Biochemist: What is the target, and where is its site?

Structural biologist: It is CopY, a bacterial transcriptional repressor. The site spans two helical stretches and the loop between them.

Biochemist: The target sequence is: MARQRSDERPKSRARTLPEKPLSPSEWRVMQACWKLGRTTIRDILLDIADRAPAMSYTTVHMLLSRIVEKGYLALEQDRGNNYYTAAVERESIVRLAAEDFVDNILAGEPKNLEILDEVLAARKAKRPRRRKSS

The starting minibinder is: MDFSKMTFAEFLRVVISLGDNNDYDGLEEVLTEMAESLGSAGEEIIEEAEEALEAAEAADESESEEKFGALLTAMMKLYALIKAQ

Here is the predicted structure of the unmutated complex.
């Protein structure tokens, strides 16, 4: 069982972050993958079912294929089963999406940043006892 | 099986566990119970599920995940219909 990994782990896709953004449905699937670690479509379906309206197997399968193609997941086959593992860190992708939103949707304009501040403040004020991690 | 007292996640866990153990008789039993719960209401989806069950049972290793996926899709539709009653 000789290993031929002379170079250490290749630079992960996390260092060259994917260029195409995740769609809203892809985010739901990707959140499950980050939570579960190395996982299968069956476990992903179960995780989503615990938190949200069910997604069909066919829909989740299609979304997983797209997410792998975009570089957010790595696919490994073992004995006829597909295993998915996140190829990028969740925090890195969340930060990138937030920065892109600020830079490109809000255009960095002070008025738009005030709107964002108000939205965030309103969410904090709406949870008097249940304000978890801030 | 009392579908009215199950959550969707509990239902999925039962079906997926049966599939993981290649328990096609168990899957057929669940499907029969779903049909009884629906009466005539889900006939087209029951037919879809029965065809998918046959395909999943006949599938070789390379088709196994895809064919079970079709069965699971049909059974999830049936569960939703039962809960909507």
């Amino acid at each position: 069982m000789a290993r031929q990994r002379s170079d250490e782990r290749p630079k992960s896709r996390a260092r060259t972050l994917p260029e195409k953004p995740l769609s809203p449905s892809e985010w739901r699937v990707m959140q499950a993958c980050w939570k579960l670690g190395r996982t299968t479509i069956r476990d992903i379906l179960l995780d989503i079912a615990d938190r949200a309206p069910a997604m069909s197997y066919t829909t989740v399968h299609m979304l997983l294929s797209r997410i792998v193609e975009k570089g957010y997941l790595a696919l490994e086959q073992d004995r006829g089963n597909n295993y998915y593992t996140a190829a990028v860190e969740r925090e890195s992708i969340v930060r990138l999406a937030a920065e892109d939103f600020v830079d490109n949707i809000l255009a960095g304009e002070p008025k738009n940043l005030e709107i964002l501040d108000e939205v965030l403040a309103a969410r904090k004020a709406k949870r008097p006892r249940r304000r978890k991690s801030s | 099986m009392d579908f009215s007292k199950m959550t969707f996640a509990e239902f999925l866990r039962v079906v997926i566990s049966l599939g993981d153990n290649n328990d096609y008789d168990g899957l057929e039993e669940v499907l029969t119970e779903m049909a009884e719960s629906l009466g005539s209401a889900g006939e087209e989806i029951i037919e879809e599920a029965e065809e998918a069950l046959e395909a999943a049972e006949a599938a070789d290793e390379s088709e196994s995940e895809e064919k079970f996926g079709a069965l699971l899709t049909a059974m999830m539709k049936l569960y939703a219909l039962i809960k909507a009653q």

Structural biologist: All the structures here are computer models, and the effects on binding are predicted from them, not measured.

Biochemist: The first step is A9Y+F68V, in binder helices 1 and 4. Does it hurt binding?

Structural biologist: The starting binder has no reliable placement on CopY, so the partners of its Ala9 and Phe68 are unknown. Yes, the pair is predicted to hurt. The variant cannot be placed either, so contacts offer no explanation.

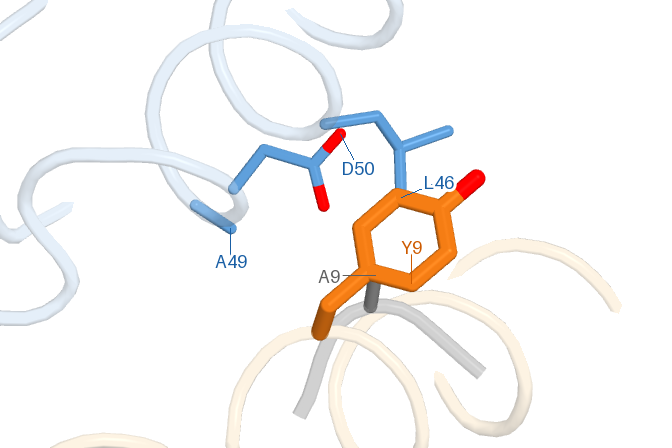
A9Y near target Leu46, Ala49 and Asp50, with the old side chain gray, the new one orange and target residues blue. Only one of the repeated predictions is pictured each time, with dashes for its possible hydrogen bonds; the text counts only contacts that most of the models share.

Biochemist: Is T7K+L71A worse at binding than the start?

Structural biologist: Binder Thr7, in a loop, and Leu71, in helix 4, have no assignable contacts. Yes, it is predicted to be worse, and its position remains uncertain. Trimming leucine might loosen the binder's own packing.

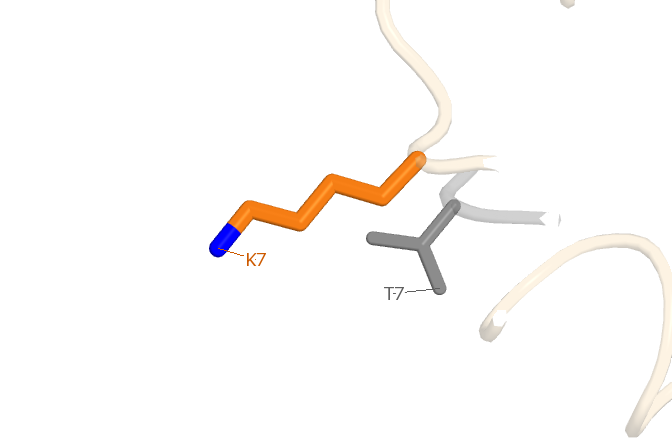
T7K, with no target residue close enough to be drawn.

Biochemist: Would you estimate that A9R+I16D, both in helix 1, improves, impairs or maintains binding?

Structural biologist: Neither original residue has a known partner. It likely impairs predicted binding. Two nonpolar side chains become charged, but without a trustworthy complex I cannot say what they meet.

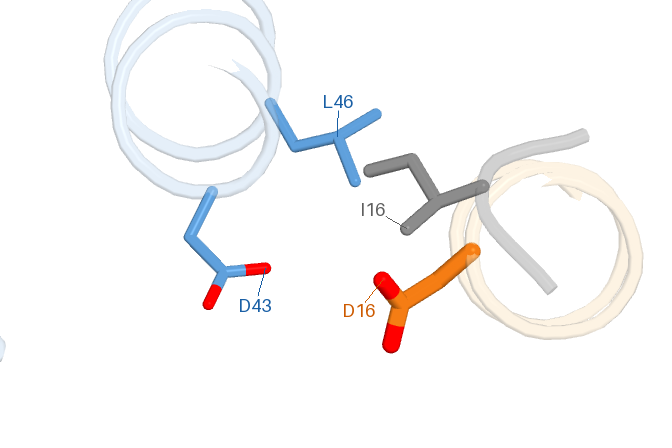
I16D near target Asp43 and Leu46, with the old binder laid onto the new pose.

Biochemist: Is D20P+G69V a neutral change for binding?

Structural biologist: The contacts of binder Asp20 in helix 1 and Gly69 in helix 4 are also unresolved. No, it is predicted to be detrimental, so the start stays. No clear binding mode emerges, though proline may disturb its helix.

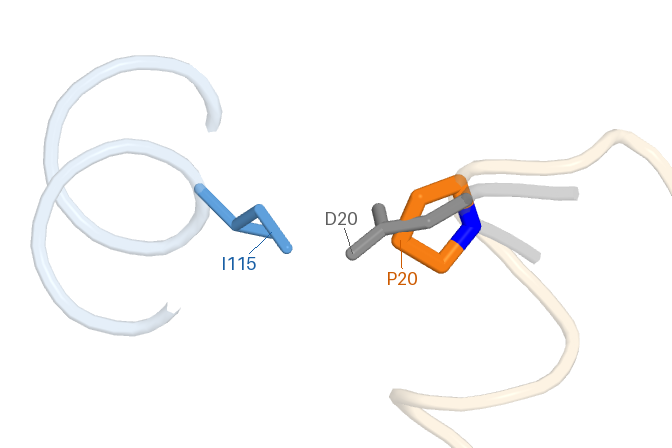
D20P near target Ile115, with the old binder laid onto the new pose.

Biochemist: Does T7K+M76Q hurt binding?

Structural biologist: Like Thr7, the binder's Met76 in helix 4 has no defined partner. No, the pair is predicted to help, and it becomes the best design so far. The binder now has a credible placement, with Gln76 against target Ser56 and hydrogen-bonded to the backbone of target Tyr57. Binder Lys7 makes no consistent contact. The glutamine amide plausibly anchors helix 4 as methionine cannot, although neither swap is tested alone.

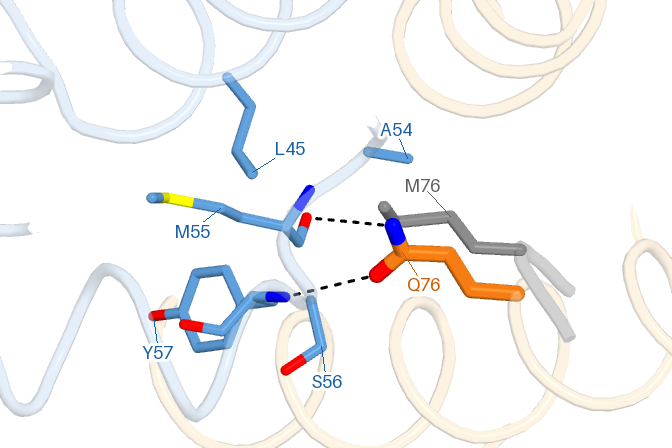
M76Q with target Leu45 and Ala54 through Tyr57.

Biochemist: On that background, is G19D+Y79H worse at binding?

Structural biologist: Binder Gly19 in helix 1 only grazes target Arg42, and binder Tyr79 in helix 4 has no stable contact. No, it is predicted to be better, and both swaps carry forward. Binder Asp19 forms a salt bridge with target Arg42, while its His79 still finds no regular partner. Charge pairing is the likeliest reason, but an indirect effect of histidine is possible.

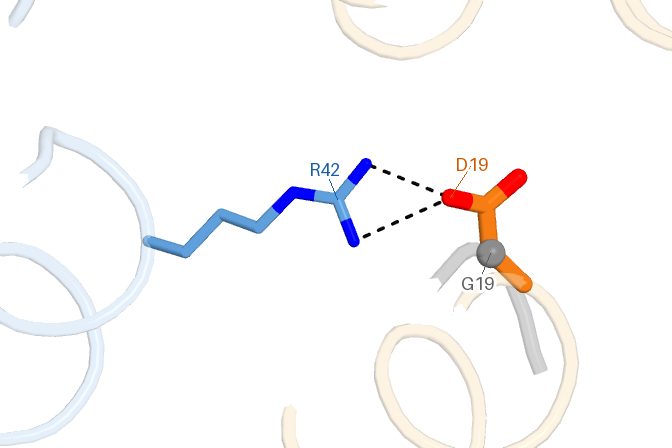
G19D with target Arg42.

Biochemist: What is your estimate for L12V+L72Y?

Structural biologist: Binder Leu12 in helix 1 rests on target Leu45 and Leu46, and binder Leu72 in helix 4 on target Tyr57. The pair likely impairs modelled binding. Binder Val12 touches target Ala49 instead, while binder Tyr72 meets target Leu45 and Tyr57. Binder Glu65 gains a hydrogen bond to target Asn82, but those from binder Thr73 to target Thr58 and binder Gln76 to the target backbone disappear. Shrinking one side chain while enlarging the other may shift the helices.

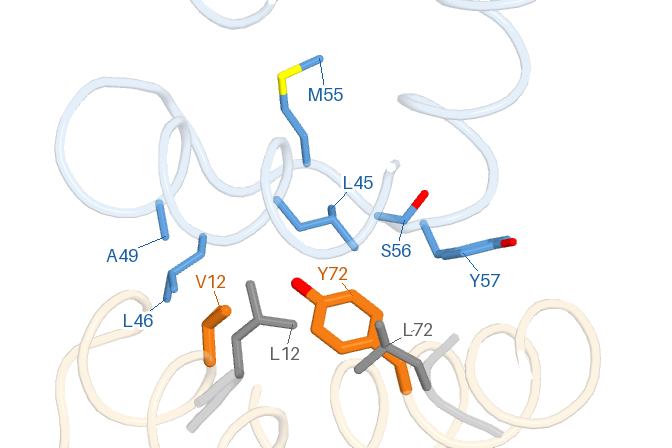
L12V+L72Y with target Leu45, Leu46, Ala49 and Tyr57.

Biochemist: Is A9S+I16M neutral as far as binding goes?

Structural biologist: Binder Ala9 lies against target Ala49 and Asp50, and binder Ile16 against target Arg42 and Leu46. No, the predicted benefit is large, making this the best design so far. Binder Ser9 hydrogen-bonds to target Asp50 through both hydroxyl and backbone, while Met16 keeps isoleucine's partners. Binder Phe8 gains contact with target Ala49 and a backbone hydrogen bond to Asp50, and binder Glu65 gains a salt bridge to target Arg42. The start of helix 1 seems to cradle the aspartate's carboxylate, though flexible methionine may contribute too.

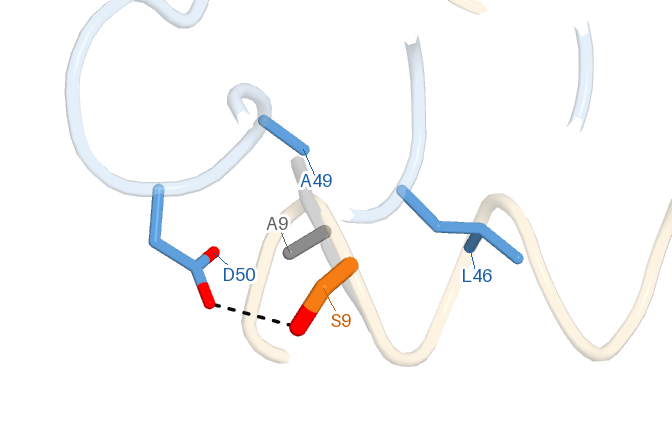
A9S with target Leu46, Ala49 and Asp50.

Biochemist: Does F8P+I46T hurt binding?

Structural biologist: Binder Phe8 touches target Ala49 and Pro53 besides bonding to Asp50; the binder's Ile46, in helix 3, has no lasting target contact. No, predicted binding is essentially unchanged, and the swaps are not kept. Binder Pro8 preserves the packing but has no backbone NH to donate. The salt bridge from binder Glu65 also goes, suggesting that neither lost interaction is essential.

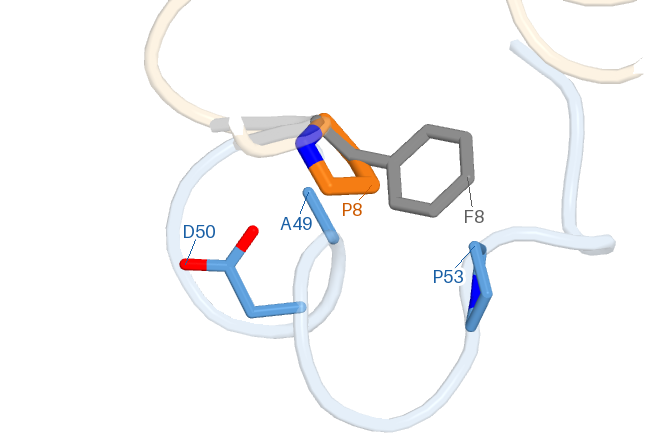
F8P with target Ala49, Asp50 and Pro53.

Biochemist: Is S9A+T73V worse than the best design so far?

Structural biologist: Binder Ser9 holds target Asp50. Binder Thr73, in helix 4, contacts target Ser56 and Thr58, hydrogen-bonding to the latter's backbone and side chain. Yes, predicted binding is far worse. Binder Ala9 and Val73 merely touch target Ala49 and Tyr57, respectively, and binder Arg13 trades target Leu46 for a salt bridge with Asp50. Each swap removes a hydroxyl, so lost hydrogen bonding is the probable cause, in unknown shares.

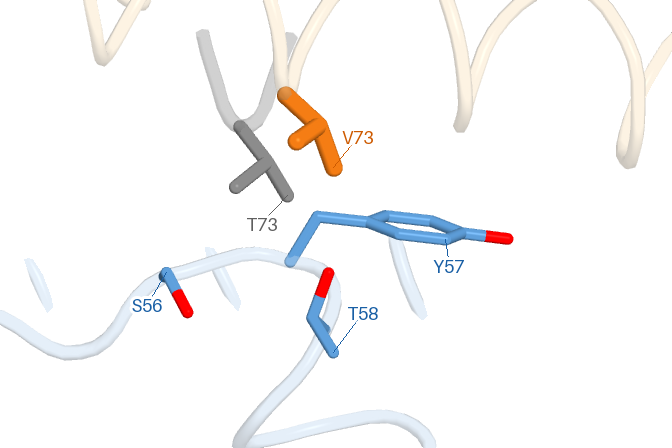
T73V with target Ser56, Tyr57 and Thr58.

Biochemist: Should E65D+F68Y improve, impair or maintain binding?

Structural biologist: In helix 4, binder Glu65 pairs with target Arg42 and both touches and hydrogen-bonds to Tyr57. Binder Phe68 leans on that same arginine. The swaps are expected to impair binding greatly. Binder Asp65 keeps only the packing against target Tyr57, while binder Tyr68 stays on the arginine. Aspartate may be too short for the polar contacts. Since the salt bridge seemed dispensable earlier, the lost hydrogen bond or the added tyrosine hydroxyl may matter more.

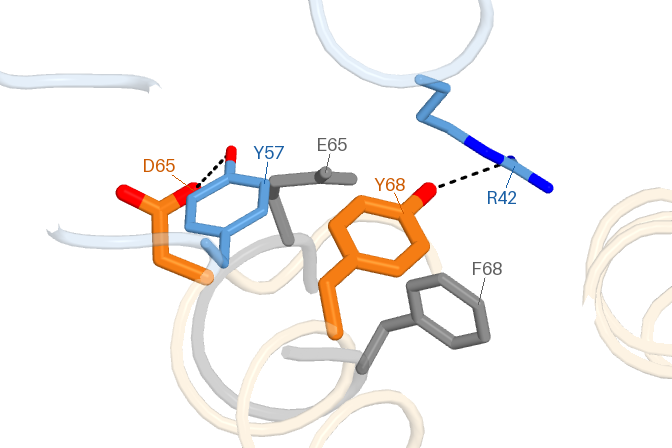
E65D+F68Y with target Arg42 and Tyr57, the old binder laid onto the new pose.

Biochemist: E65F+Q76K replaces that glutamate and the binder glutamine touching target Ser56, both hydrogen-bonded to target Tyr57. Is it neutral?

Structural biologist: No, it is predicted to be highly detrimental, and the binder no longer docks convincingly. Phenylalanine's ring cannot make glutamate's polar contacts, and lysine is a poor mimic of an amide, so helix 4 may lose its footing.

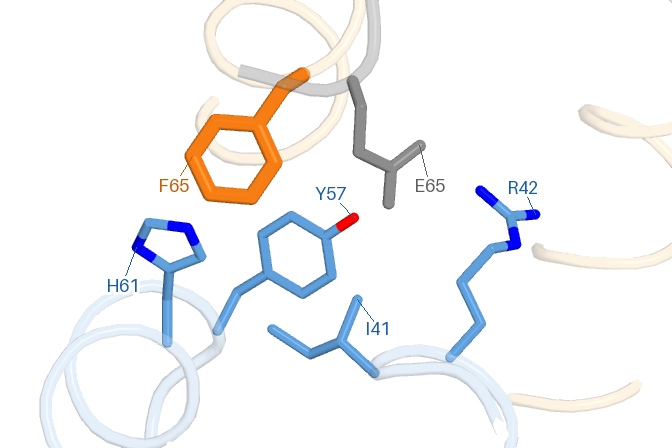
E65F with target Ile41, Arg42, Tyr57 and His61.

Biochemist: Does K7R+S9L hurt binding?

Structural biologist: Binder Lys7 now lies against target Asp50, the hydrogen-bond partner of binder Ser9. Yes, it hurts predicted binding badly. The variant's placement is too uncertain to assign contacts. Arginine keeps lysine's charge, so I suspect the bulky, nonpolar leucine, but this pair cannot prove it.

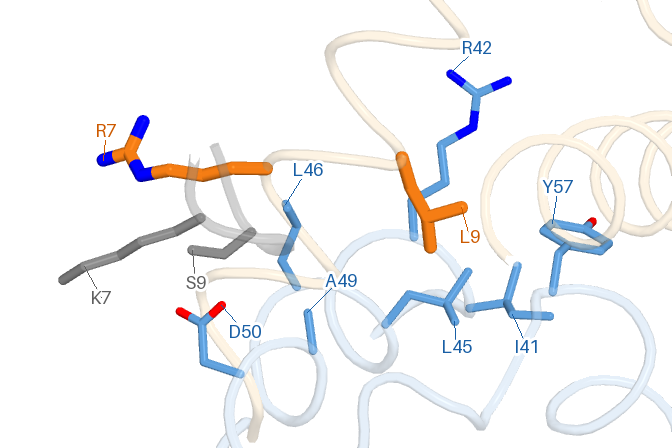
K7R+S9L laid onto the earlier design's pose, with target residues including Leu46, Ala49 and Asp50.

Biochemist: L12A+Q76L changes the binder leucine on target Leu45 and Leu46, and the glutamine at target Ser56 and Tyr57. Is this variant worse?

Structural biologist: Yes, its computed binding is much worse. Binder Ala12 only brushes target Leu46, binder Leu76 has no persistent contact, and binder Thr73 lets go of target Thr58. Alanine probably underfills the hydrophobic patch, while leucine's side chain cannot bond to the target backbone.

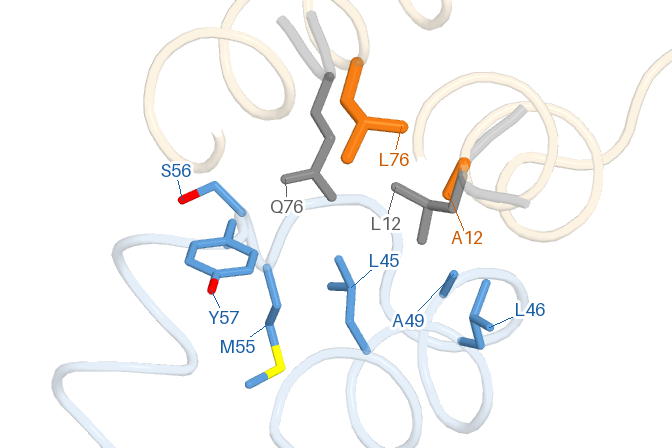
L12A+Q76L with target Leu45, Leu46, Ser56 and Tyr57.

Biochemist: F8Y+Q76E alters the same glutamine and the binder phenylalanine at target Ala49, Asp50 and Pro53. What is your estimate?

Structural biologist: It likely impairs predicted binding severely. Binder Glu76 retains the bond to target Tyr57's backbone, but binder Tyr8 exchanges target Pro53 for Ala54. Binder Tyr8 and Ser9 no longer hydrogen-bond to target Asp50, which pairs with binder Arg13 instead, and binder Glu65 loses its salt bridge. Helix 1 appears displaced; either the added hydroxyl or the new charge could be responsible.

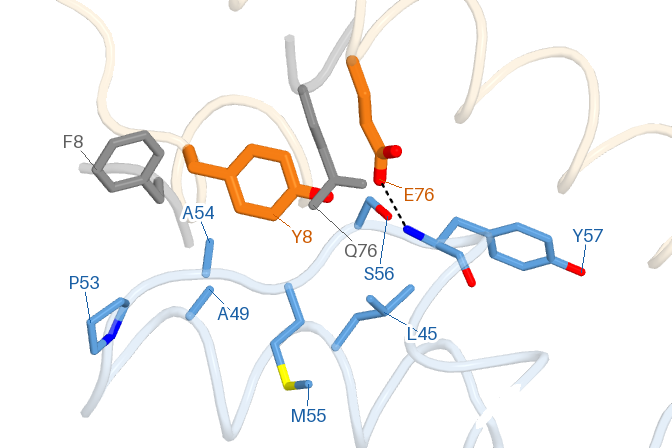
F8Y+Q76E with target Ala49, Pro53, Ala54, Ser56 and Tyr57.

Biochemist: F8P+M16F replaces that phenylalanine again, along with the binder methionine on target Arg42 and Leu46. Is it neutral?

Structural biologist: Yes, about neutral in the predictions, so the best design so far stands. Binder Pro8 loses the backbone hydrogen bond but still meets target Ala49 and Pro53, and binder Phe16 keeps methionine's partners. Both positions seem to accept another nonpolar shape.

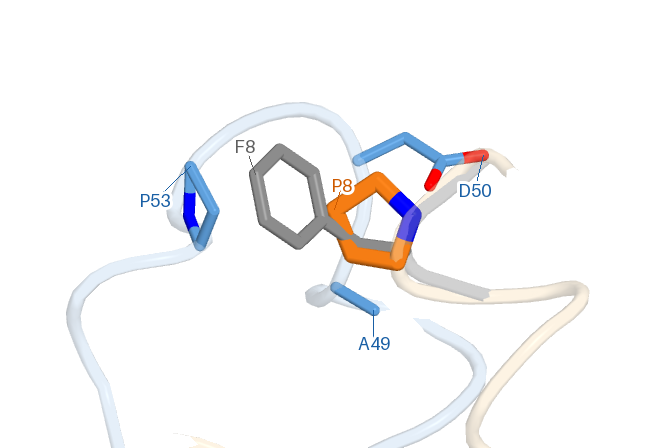
F8P with target Ala49, Asp50 and Pro53.

Biochemist: S9V+Q76F changes the binder side chains bonded to target Asp50 and the Tyr57 backbone. Does it hurt binding?

Structural biologist: Yes, predicted binding falls sharply. Binder Val9 sits against target Ala49 and Asp50, and binder Phe76 against target Ala54, Met55 and Ser56, neither with hydrogen bonds. Binder Phe8 also leaves its partners for target Ala54. Nonpolar contact apparently cannot replace the polar anchors.

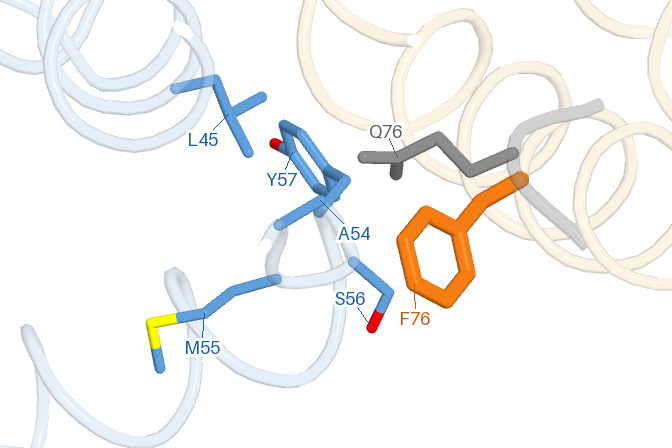
Q76F with target Leu45 and Ala54 through Tyr57.

Biochemist: S9K+Q76Y replaces the same hydrogen-bonding pair. Is it worse at binding than the best design so far?

Structural biologist: Yes, it is predicted to be far worse, with no dependable arrangement from which to read contacts. Both new side chains can donate hydrogen bonds, which suggests that size and geometry matter as well as polarity.

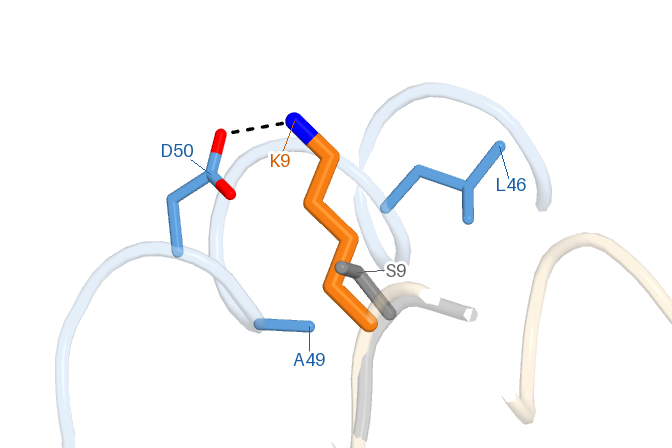
S9K with target Leu46, Ala49 and Asp50.

Biochemist: Which design is best overall?

Structural biologist: The one carrying T7K+A9S+I16M+G19D+M76Q+Y79H. It is predicted to bind far better than the start, through a confidently modelled interface.

Its sequence is: MDFSKMKFSEFLRVVMSLDDNNDYDGLEEVLTEMAESLGSAGEEIIEEAEEALEAAEAADESESEEKFGALLTAMQKLHALIKAQ

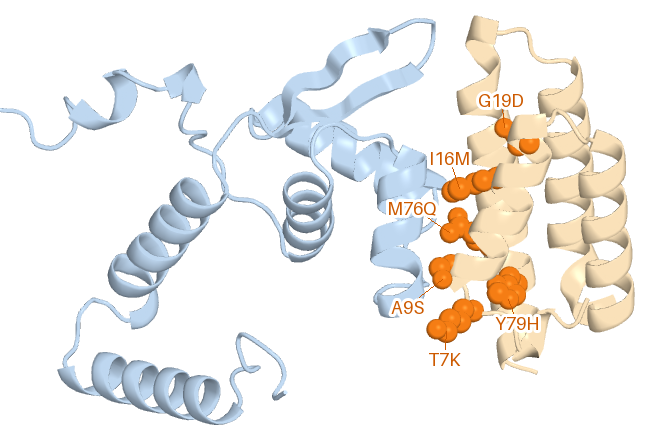
The whole final complex, with the target pale blue, the binder pale orange and side chains that differ from the start as orange spheres.

Biochemist: So what does this target want from a binder?

Structural biologist: The swaps come in pairs, so individual roles are inferred, but the predictions favor a hydrophobic center ringed by well-fitted polar groups. On binder helix 1, that means a small hydroxyl, Ser9, for target Asp50, and a full-sized Leu12 over target Leu45 and Leu46. Binder positions 8 and 16 suit nonpolar side chains, with some freedom of shape, while binder Asp19 and Asp20 supply negative charge for target Arg42.

On helix 4, they favor binder Glu65, long enough to reach target Arg42 and Tyr57, with binder Phe68 and Leu72 packed against those residues, respectively. Binder Thr73 offers a hydroxyl to target Thr58, and binder Gln76 a neutral amide to target Tyr57's backbone. They argue against nonpolar or larger residues at binder position 9, shrinking position 12, and replacing the polar side chains at 65, 73 and 76, even with close relatives.